# Designing a nanobody against the co-chaperonin GroES

The GroES target sequence: MALNIKPLADRVLIEPQPAETKTASGLFIPDTAKEKPQKGTVVAVGNGTKDHNMTVQVGDTVLYGKYAGTELKLEGKDYLIMREDDILAIV

The starting nanobody sequence: QVQLQESGGGLVQAGGSLRLSCAASGSISHHYLWTWYRQAPGKQREWVATMNARGGTVYASSVEGRFTLSRDNAKNTVYLQMNSLKPEDTAVYYCNLREDRDSYWGQGTQVTVSS

Predicted complex (target, then binder):
Amino acid sequence: MALNIKPLADRVLIEPQPAETKTASGLFIPDTAKEKPQKGTVVAVGNGTKDHNMTVQVGDTVLYGKYAGTELKLEGKDYLIMREDDILAIV
Amino acid sequence: QVQLQESGGGLVQAGGSLRLSCAASGSISHHYLWTWYRQAPGKQREWVATMNARGGTVYASSVEGRFTLSRDNAKNTVYLQMNSLKPEDTAVYYCNLREDRDSYWGQGTQVTVSS
């Protein structure tokens, strides 16, 4: 269900997934993999701009950089708002 | 409209190498994510690696250090070089291109790694 917020332009609203503390093998990702991507779910997508059609969709699970976006709290829950260009992958 | 064609799969012994190709026909935009996924029988699709239009790459931890993405811009083709293959890499590998709200998939190419 959509939140009562619509990102402007090329922005997307992300619900962060709690950081994974294990790899597929059940081990922690080594500290030498600094700046590991974070995972989250797209919950709202802007309309884009004249020069930027949006590629992600609501419901996509995405990876983004650790420092990407701006934190915001809506109805007691934490979200991130970022430009689509900060998204690294759709998983 | 874009069509994707994967190739380069096959049977290989553990420790071996394969290079997968994914060729795009038609025009592609300047904003895309070009992704390899894989799916073993009875399992969920697993994300493997993604390249963006600017050449940035990101890899799943299970393949990092062994698999490398590269792109030939003149041929509109992305390559997945797979080294040090393990039996657990056995799967059908799918190429996906996401651009401008569209999602294009190839047919898949089988990779089988024997012990």

The site on GroES comprises a loop from Asp51 to Gln57, strand residues Asp60 and Leu63, and the end of the chain, from helical Asp85 and Asp86 through Val91. Both chains are numbered sequentially, without an antibody numbering scheme, and every mutation is in the nanobody. All structures and binding outcomes here are computed predictions, not laboratory measurements.

## 1. Leu33Phe

What does an aromatic ring do in CDR1, where Leu33 has no assignable contacts because the starting design lacks a reliable pose? The mutation is predicted to be strongly beneficial and gives the new running best. Phe33 lies against target Thr55, Val56, Ile87, Leu88, Ala89 and Ile90. Its broad ring probably covers this largely hydrophobic patch better than leucine can.

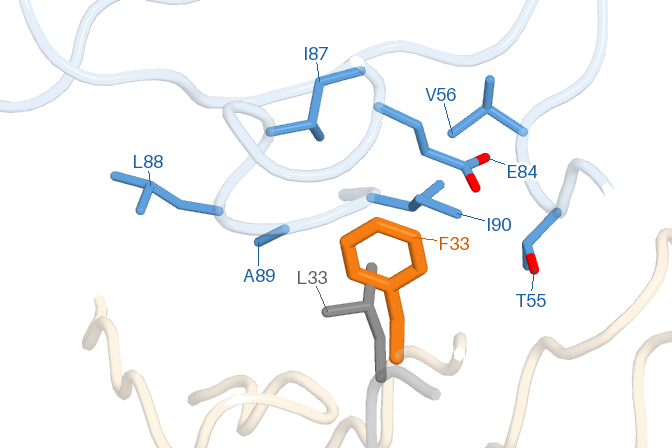
Leu33Phe near target Thr55, Val56 and Ile87 to Ile90, with the old side chain gray, the new one orange and the target blue. Here and below, any dashes link polar atoms that lie close in one sampled model; a bond that most other predictions lack is treated as absent in the text.

## 2. Asp100Tyr

Does a ring suit CDR3, where Asp100 rests against target Asn53 and makes a backbone hydrogen bond to Thr55? The change is predicted to be deleterious, so Asp100 stays. Tyrosine keeps both contacts, which leaves the decline unexplained.

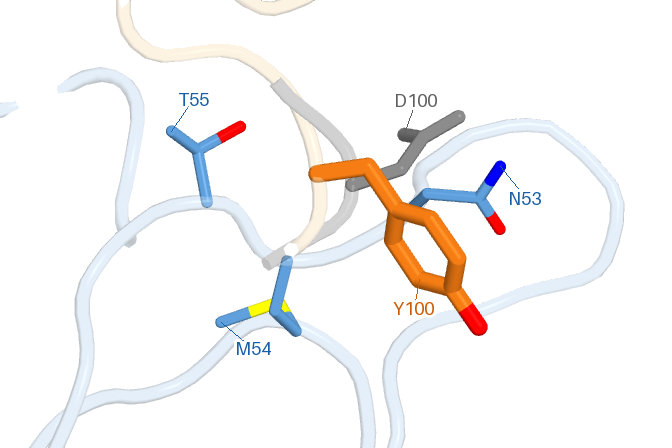
Asp100Tyr beside target Asn53, Met54 and Thr55.

## 3. His31Ile/Arg98Phe/Glu99Phe

What if three polar residues turn hydrophobic? His31 in CDR1 touches target His52 and hydrogen-bonds to Asp51 and Thr55. In CDR3, Arg98 forms a salt bridge with target Asp60, bonds to the Thr55 backbone and leans on Ile90, while Glu99 grazes Thr55.

The combination is predicted to be strongly deleterious and is dropped. No reliable pose remains, plausibly because these side chains cannot replace the polar bonds.

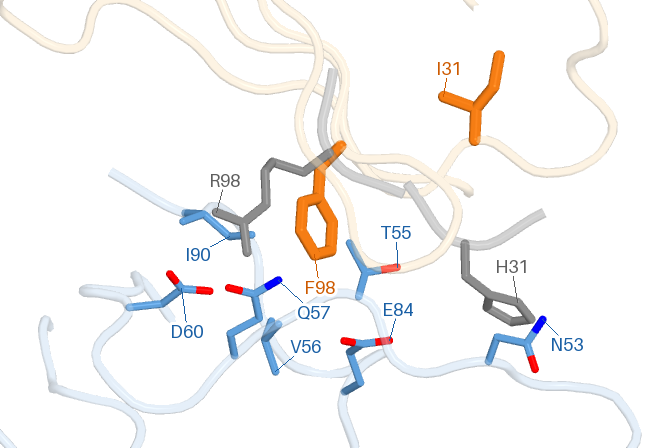
Arg98Phe and His31Ile overlaid on the earlier pose, near target Asn53, Thr55 and Asp60.

## 4. Phe33Leu/Thr50His

Can leucine take over Phe33's hydrophobic patch if histidine replaces Thr50, a CDR2 residue touching target Ala89? The prediction is sharply deleterious, and the running best stands. The design cannot be placed with confidence. Losing the ring may be enough to explain this, so histidine's effect is unknown.

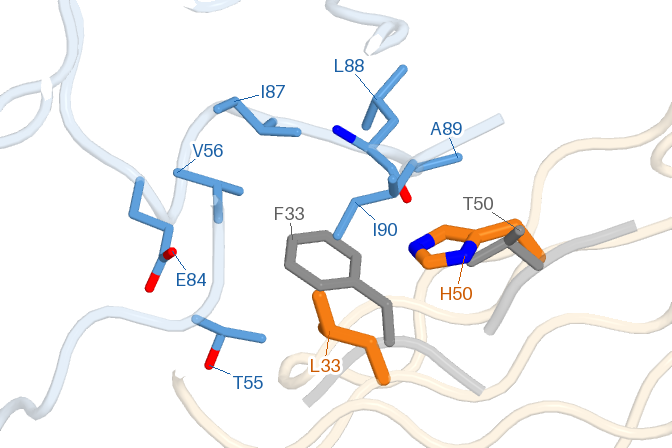
Phe33Leu and Thr50His overlaid on the earlier pose, near target Thr55, Val56 and Ile87 to Ile90.

## 5. His31Thr/Asp100Met/Arg101Trp

How do changes along the target loop combine? His31 contacts target Asp51, His52 and Thr55, Asp100 contacts Asn53 and Thr55, and Arg101 in CDR3 makes a backbone hydrogen bond to Gln57.

Together they are predicted to be highly deleterious, and none is kept. The pose becomes uncertain, perhaps because the polar loop gets less suitable partners.

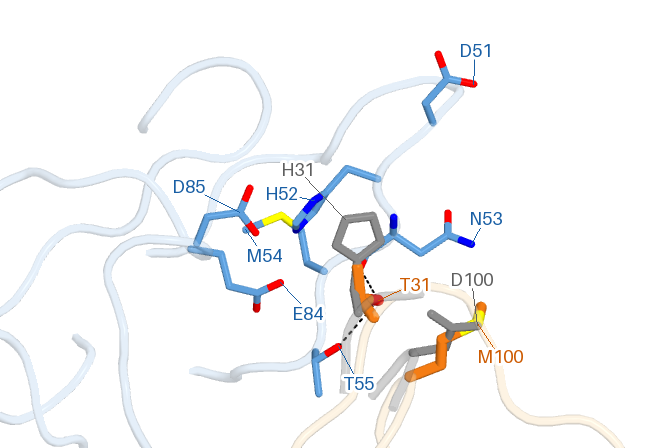
His31Thr and Asp100Met beside target Asp51 to Thr55, Glu84 and Asp85.

## 6. His31Arg/Glu99Gln

What does a more positive nanobody do, when His31 sits by target Asp51, His52 and Thr55, and Glu99 only brushes Thr55? The pair is predicted to be beneficial and joins the running best.

Arg31 keeps the bond to the target's Asp51 backbone, loses the one to Thr55, and adds a hydrogen bond to His52 and a salt bridge with Asp85. Gln99 still just brushes Thr55. Either charge change could help near this acidic surface.

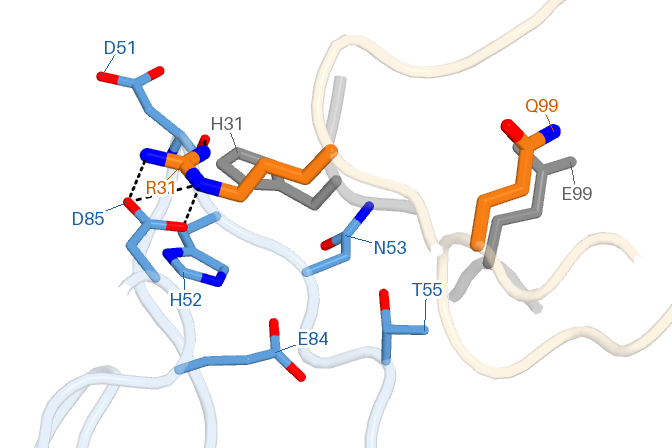
His31Arg and Glu99Gln near target Asp51, His52, Thr55 and Asp85.

## 7. Asn52Phe/Arg54Tyr/Arg98Ala

Can two rings and an alanine serve in place of polar side chains? In CDR2, Asn52 skims target Ile87 and Leu88, and Arg54 forms a salt bridge and hydrogen bond with Asp85. Arg98 pairs with target Asp60.

A large deleterious effect is predicted, and the design is discarded. It has no dependable pose, possibly because two salt bridges disappear at once.

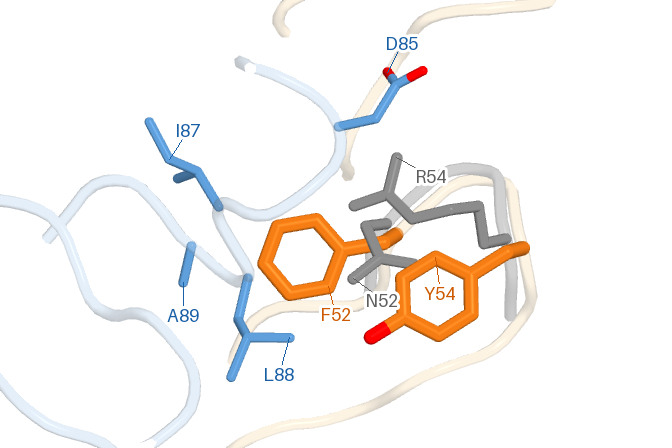
Arg54Tyr and Asn52Phe overlaid on the earlier pose, near target Asp85 and Ile87 to Ala89.

## 8. Gly56Ala

Does a methyl group matter at Gly56, a CDR2 residue with no lasting target contact? It is predicted to be neutral, and glycine stays. Alanine makes no steady contact either, which probably explains the indifference.

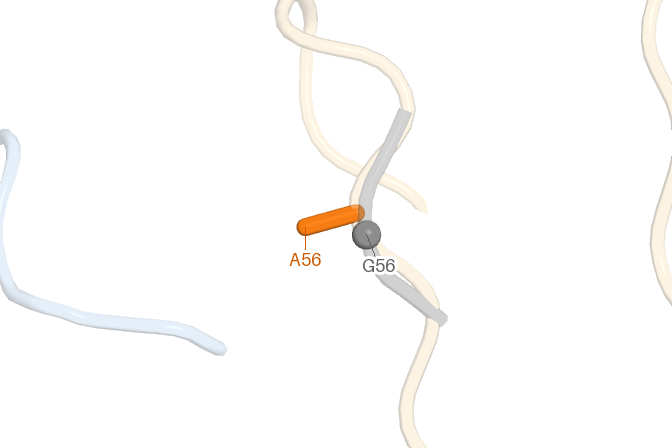
Gly56Ala, with no target residue close enough to draw.

## 9. Phe33Ile

Can a branched side chain cover Phe33's patch of target Thr55, Val56 and Ile87 to Ile90? The swap is predicted to be strongly deleterious, so Phe33 remains.

Isoleucine reaches only target Thr55 and Ile90. Arg101 gains a backbone bond to target Gln57, but Arg31 loses its bond to Asp51, and both Arg31 and Arg54 lose packing against Asp85. Hydrophobicity seems insufficient without the ring's size and shape.

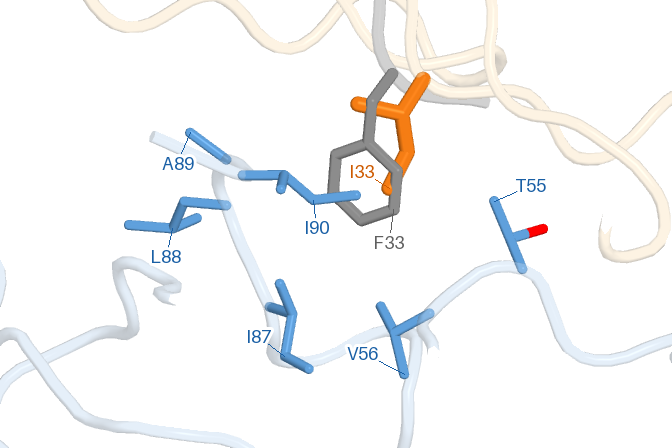
Phe33Ile near target Thr55, Val56 and Ile87 to Ile90.

## 10. Asp100Leu

How does leucine fare where Asp100 meets target Asn53 and Thr55? It is predicted to be deleterious and is not kept. Leu100 still touches Asn53 but lacks the backbone bond to Thr55. Since tyrosine kept that bond and also fell behind, the shared problem may be a larger, less polar side chain beside a polar loop.

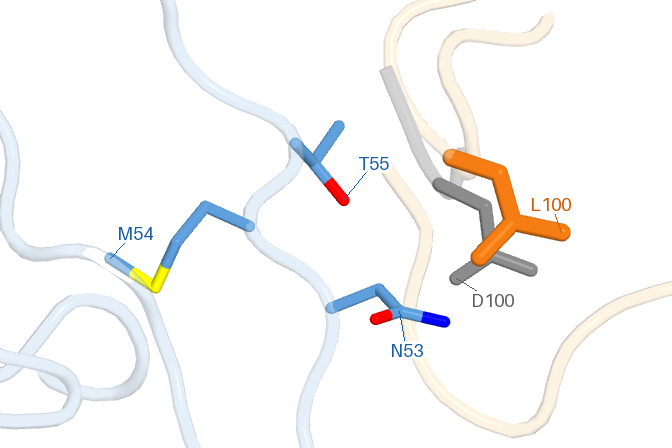
Asp100Leu beside target Asn53, Met54 and Thr55.

## 11. Arg31His

With Gln99 in place, what happens if Arg31, which contacts target Asp51, His52 and Asp85, reverts to histidine? The predicted effect is neutral, and Arg31 is retained.

His31 keeps the bond to target Asp51 and the packing on His52, and it hydrogen-bonds to Thr55 and Asp85. Elsewhere, Arg101 gains a bond to target Gln57 and Asp100 leaves Asn53. The salt bridge appears dispensable, so Gln99 may have contributed to the gain in design 6.

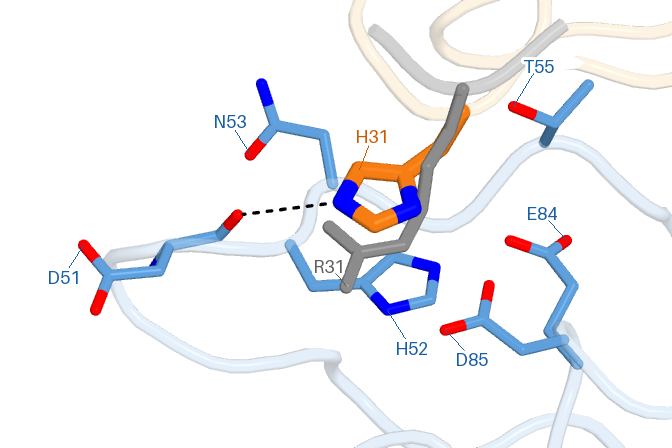
Arg31His near target Asp51, His52, Thr55 and Asp85.

## 12. Arg54Leu/Arg98Phe

Can hydrophobic residues replace Arg54 and Arg98, the partners of target Asp85 and Asp60? The pair is predicted to be severely deleterious and is set aside. No convincing pose emerges. Lost charge pairing is a likely cause, though neither arginine is tested alone.

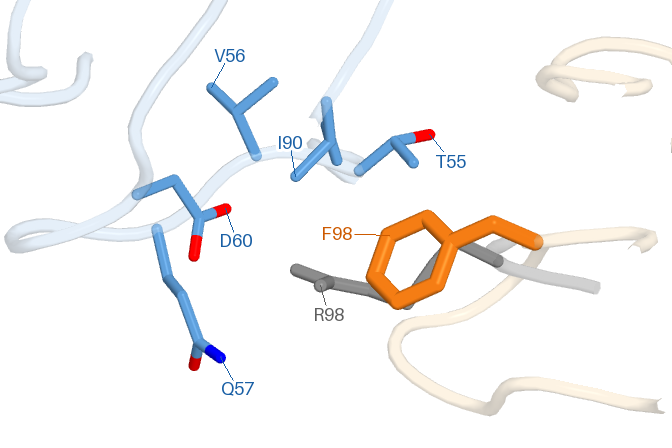
Arg98Phe near target Thr55, Asp60 and Ile90.

## 13. Phe33Gln

Would an amide suit Phe33's place against target Thr55, Val56 and Ile87 to Ile90? Glutamine is predicted to be strongly deleterious, leaving the running best unchanged.

It only skims the patch. Asp100 trades its bond to target Thr55 for one to Asn53, while Arg31 loses its Asp51 bond and its packing on Asp85. The ring apparently steadies the surrounding contacts too.

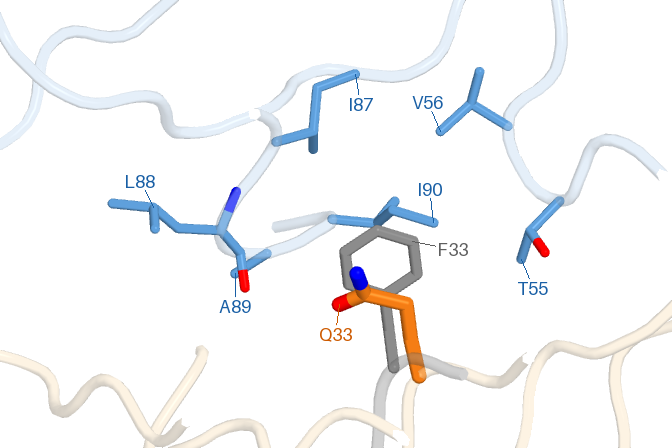
Phe33Gln near target Thr55, Val56 and Ile87 to Ile90.

## 14. Arg31Lys/Thr50Ile/Asn52Tyr

What follows when CDR1 keeps its charge and CDR2 gains bulk? Arg31 engages target Asp51, His52 and Asp85, Thr50 touches Ala89, and Asn52 grazes Ile87 and Leu88.

The predicted effect is heavily deleterious, and all three mutations are dropped. The pose is no longer reliable. Crowding against the target strand is one possibility, but no single cause is isolated.

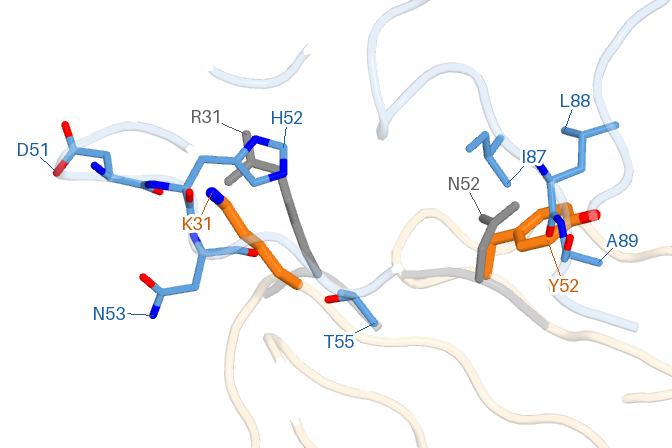
Arg31Lys and Asn52Tyr overlaid on the earlier pose, near target Asp51, His52 and Ile87 to Ala89.

## 15. Ala53Ser/Asp100Asn/Arg101Gln

How do three uncharged polar residues fare? Ala53 in CDR2 has no steady contact, Asp100 meets target Asn53 and Thr55, and Arg101 shares a backbone-to-backbone hydrogen bond with Met54. The set is predicted to be beneficial and becomes the running best.

Gln101 keeps that bond, packs against target Met54, and adds hydrogen bonds to the backbone of Met54, Thr55 and Val56, as well as to Gln57. Asn100 retains only the Thr55 bond, and Ser53 makes no steady contact. An amide both donates and accepts hydrogen bonds, so glutamine's network is a plausible explanation, though the mutations are not separated.

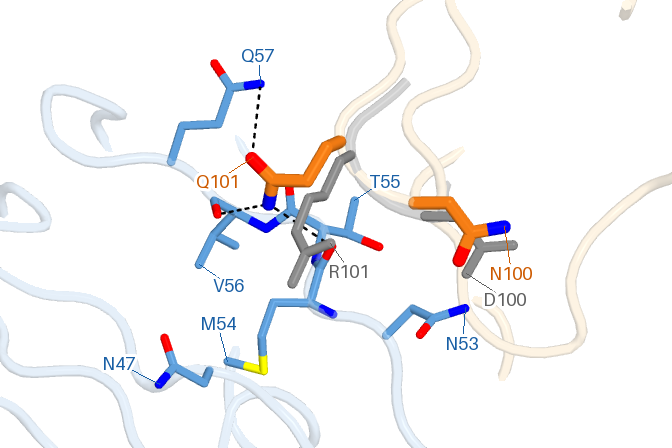
Arg101Gln and Asp100Asn along target Asn53 to Gln57.

## 16. His30Pro/Arg31Gly

What do proline and glycine do in CDR1, where His30 brushes target Asp51 and Arg31 engages Asp51, His52 and Asp85? They are predicted to be deleterious and are not carried forward.

Pro30 grazes target Asp51 and Asn53, while Gly31 makes only a backbone bond to Thr55. Phe33 gains contact with target Glu84, Asn52 shifts its bonding from the Leu88 backbone to those of Asp85 and Ile87, and Arg54 loses its bonds to those two. The missing side chain or an altered loop shape could be responsible.

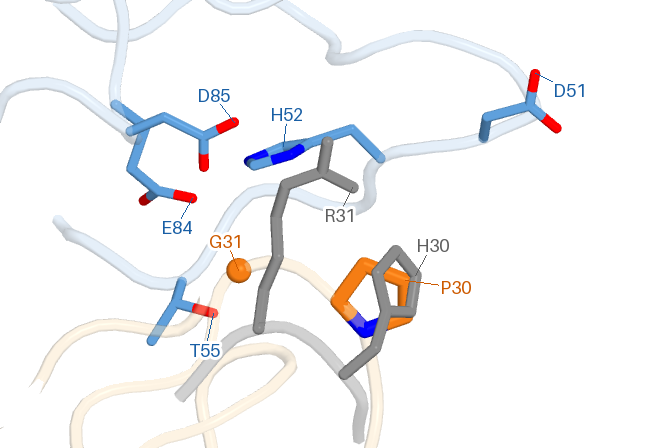
Arg31Gly and His30Pro near target Asp51, His52, Thr55 and Asp85.

## 17. Gly56Ala

In this newer background, does alanine matter at Gly56, which still has no steady contact? Again the prediction is neutral, and glycine is kept. Ala56 just reaches target Leu88, apparently too lightly to count.

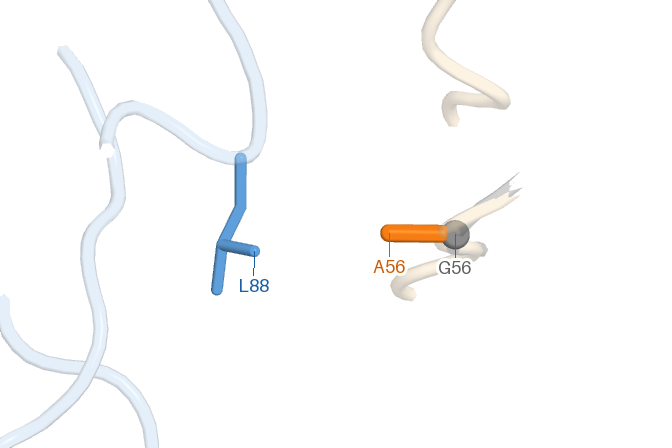
Gly56Ala beside target Leu88.

## 18. Asn52Met/Arg98Ile

Can nonpolar side chains replace Asn52, now bonded to the target's Leu88 backbone, and Arg98, which contacts Thr55, Asp60 and Ile90? The pair is predicted to be strongly deleterious and is rejected. No trustworthy pose is found, probably because neither side chain can supply the polar bonds.

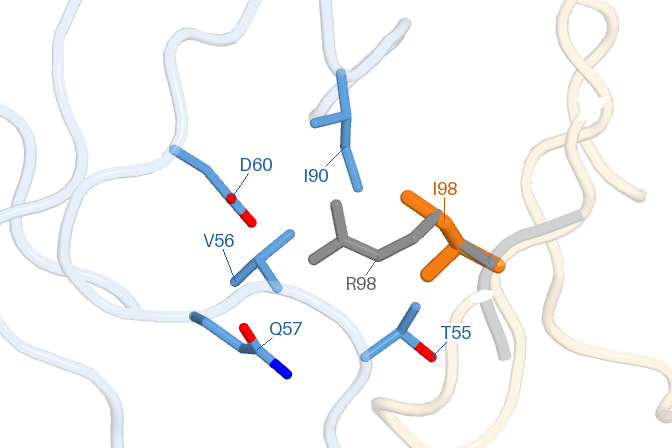
Arg98Ile overlaid on the earlier pose, near target Thr55, Asp60 and Ile90.

## What this target wants from a binder

The best overall is design 15, carrying His31Arg/Leu33Phe/Ala53Ser/Glu99Gln/Asp100Asn/Arg101Gln. It is predicted to bind far better than the start, with a confidently modelled interface.

Its sequence: QVQLQESGGGLVQAGGSLRLSCAASGSISHRYFWTWYRQAPGKQREWVATMNSRGGTVYASSVEGRFTLSRDNAKNTVYLQMNSLKPEDTAVYYCNLRQNQDSYWGQGTQVTVSS

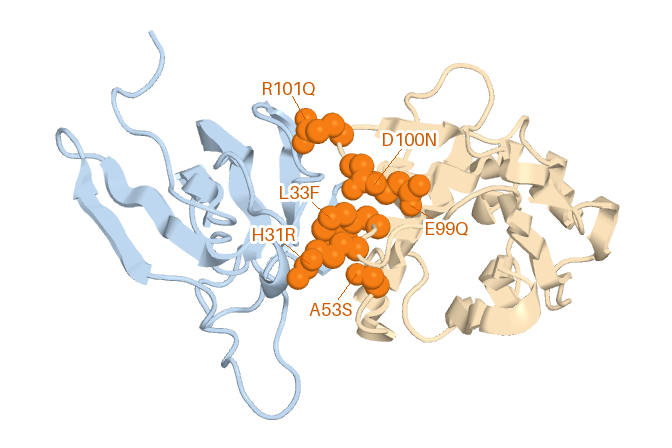
The final complex, with the target pale blue, the nanobody pale orange and side chains that differ from the start as orange spheres.

Most clearly, the predictions favor phenylalanine at nanobody position 33, covering target Thr55, Val56 and Ile87 to Ile90. Nearby, nanobody Thr50, Val58 and framework Trp47 pack against target Ala89, Leu88, and Leu63 with Val91, respectively. Framework Tyr37 bonds to the target's Ile90 backbone.

Around this core, the predictions favor polar partners: Arg54 for target Asp85, Arg98 for Asp60, Asn52 for the Leu88 backbone, and arginine or histidine at 31 for Asp51 and His52. Amides at 99 to 101 are also favored, with Gln101 bonding along target Met54 to Gln57. Apart from the comparison at 31, this evidence comes from combined mutations. Position 56 tolerates glycine or alanine.

The predictions argue against leucine, isoleucine or glutamine at 33, against tyrosine or leucine at 100, and against combinations that swap the arginines at 54 or 98 for uncharged, hydrophobic side chains.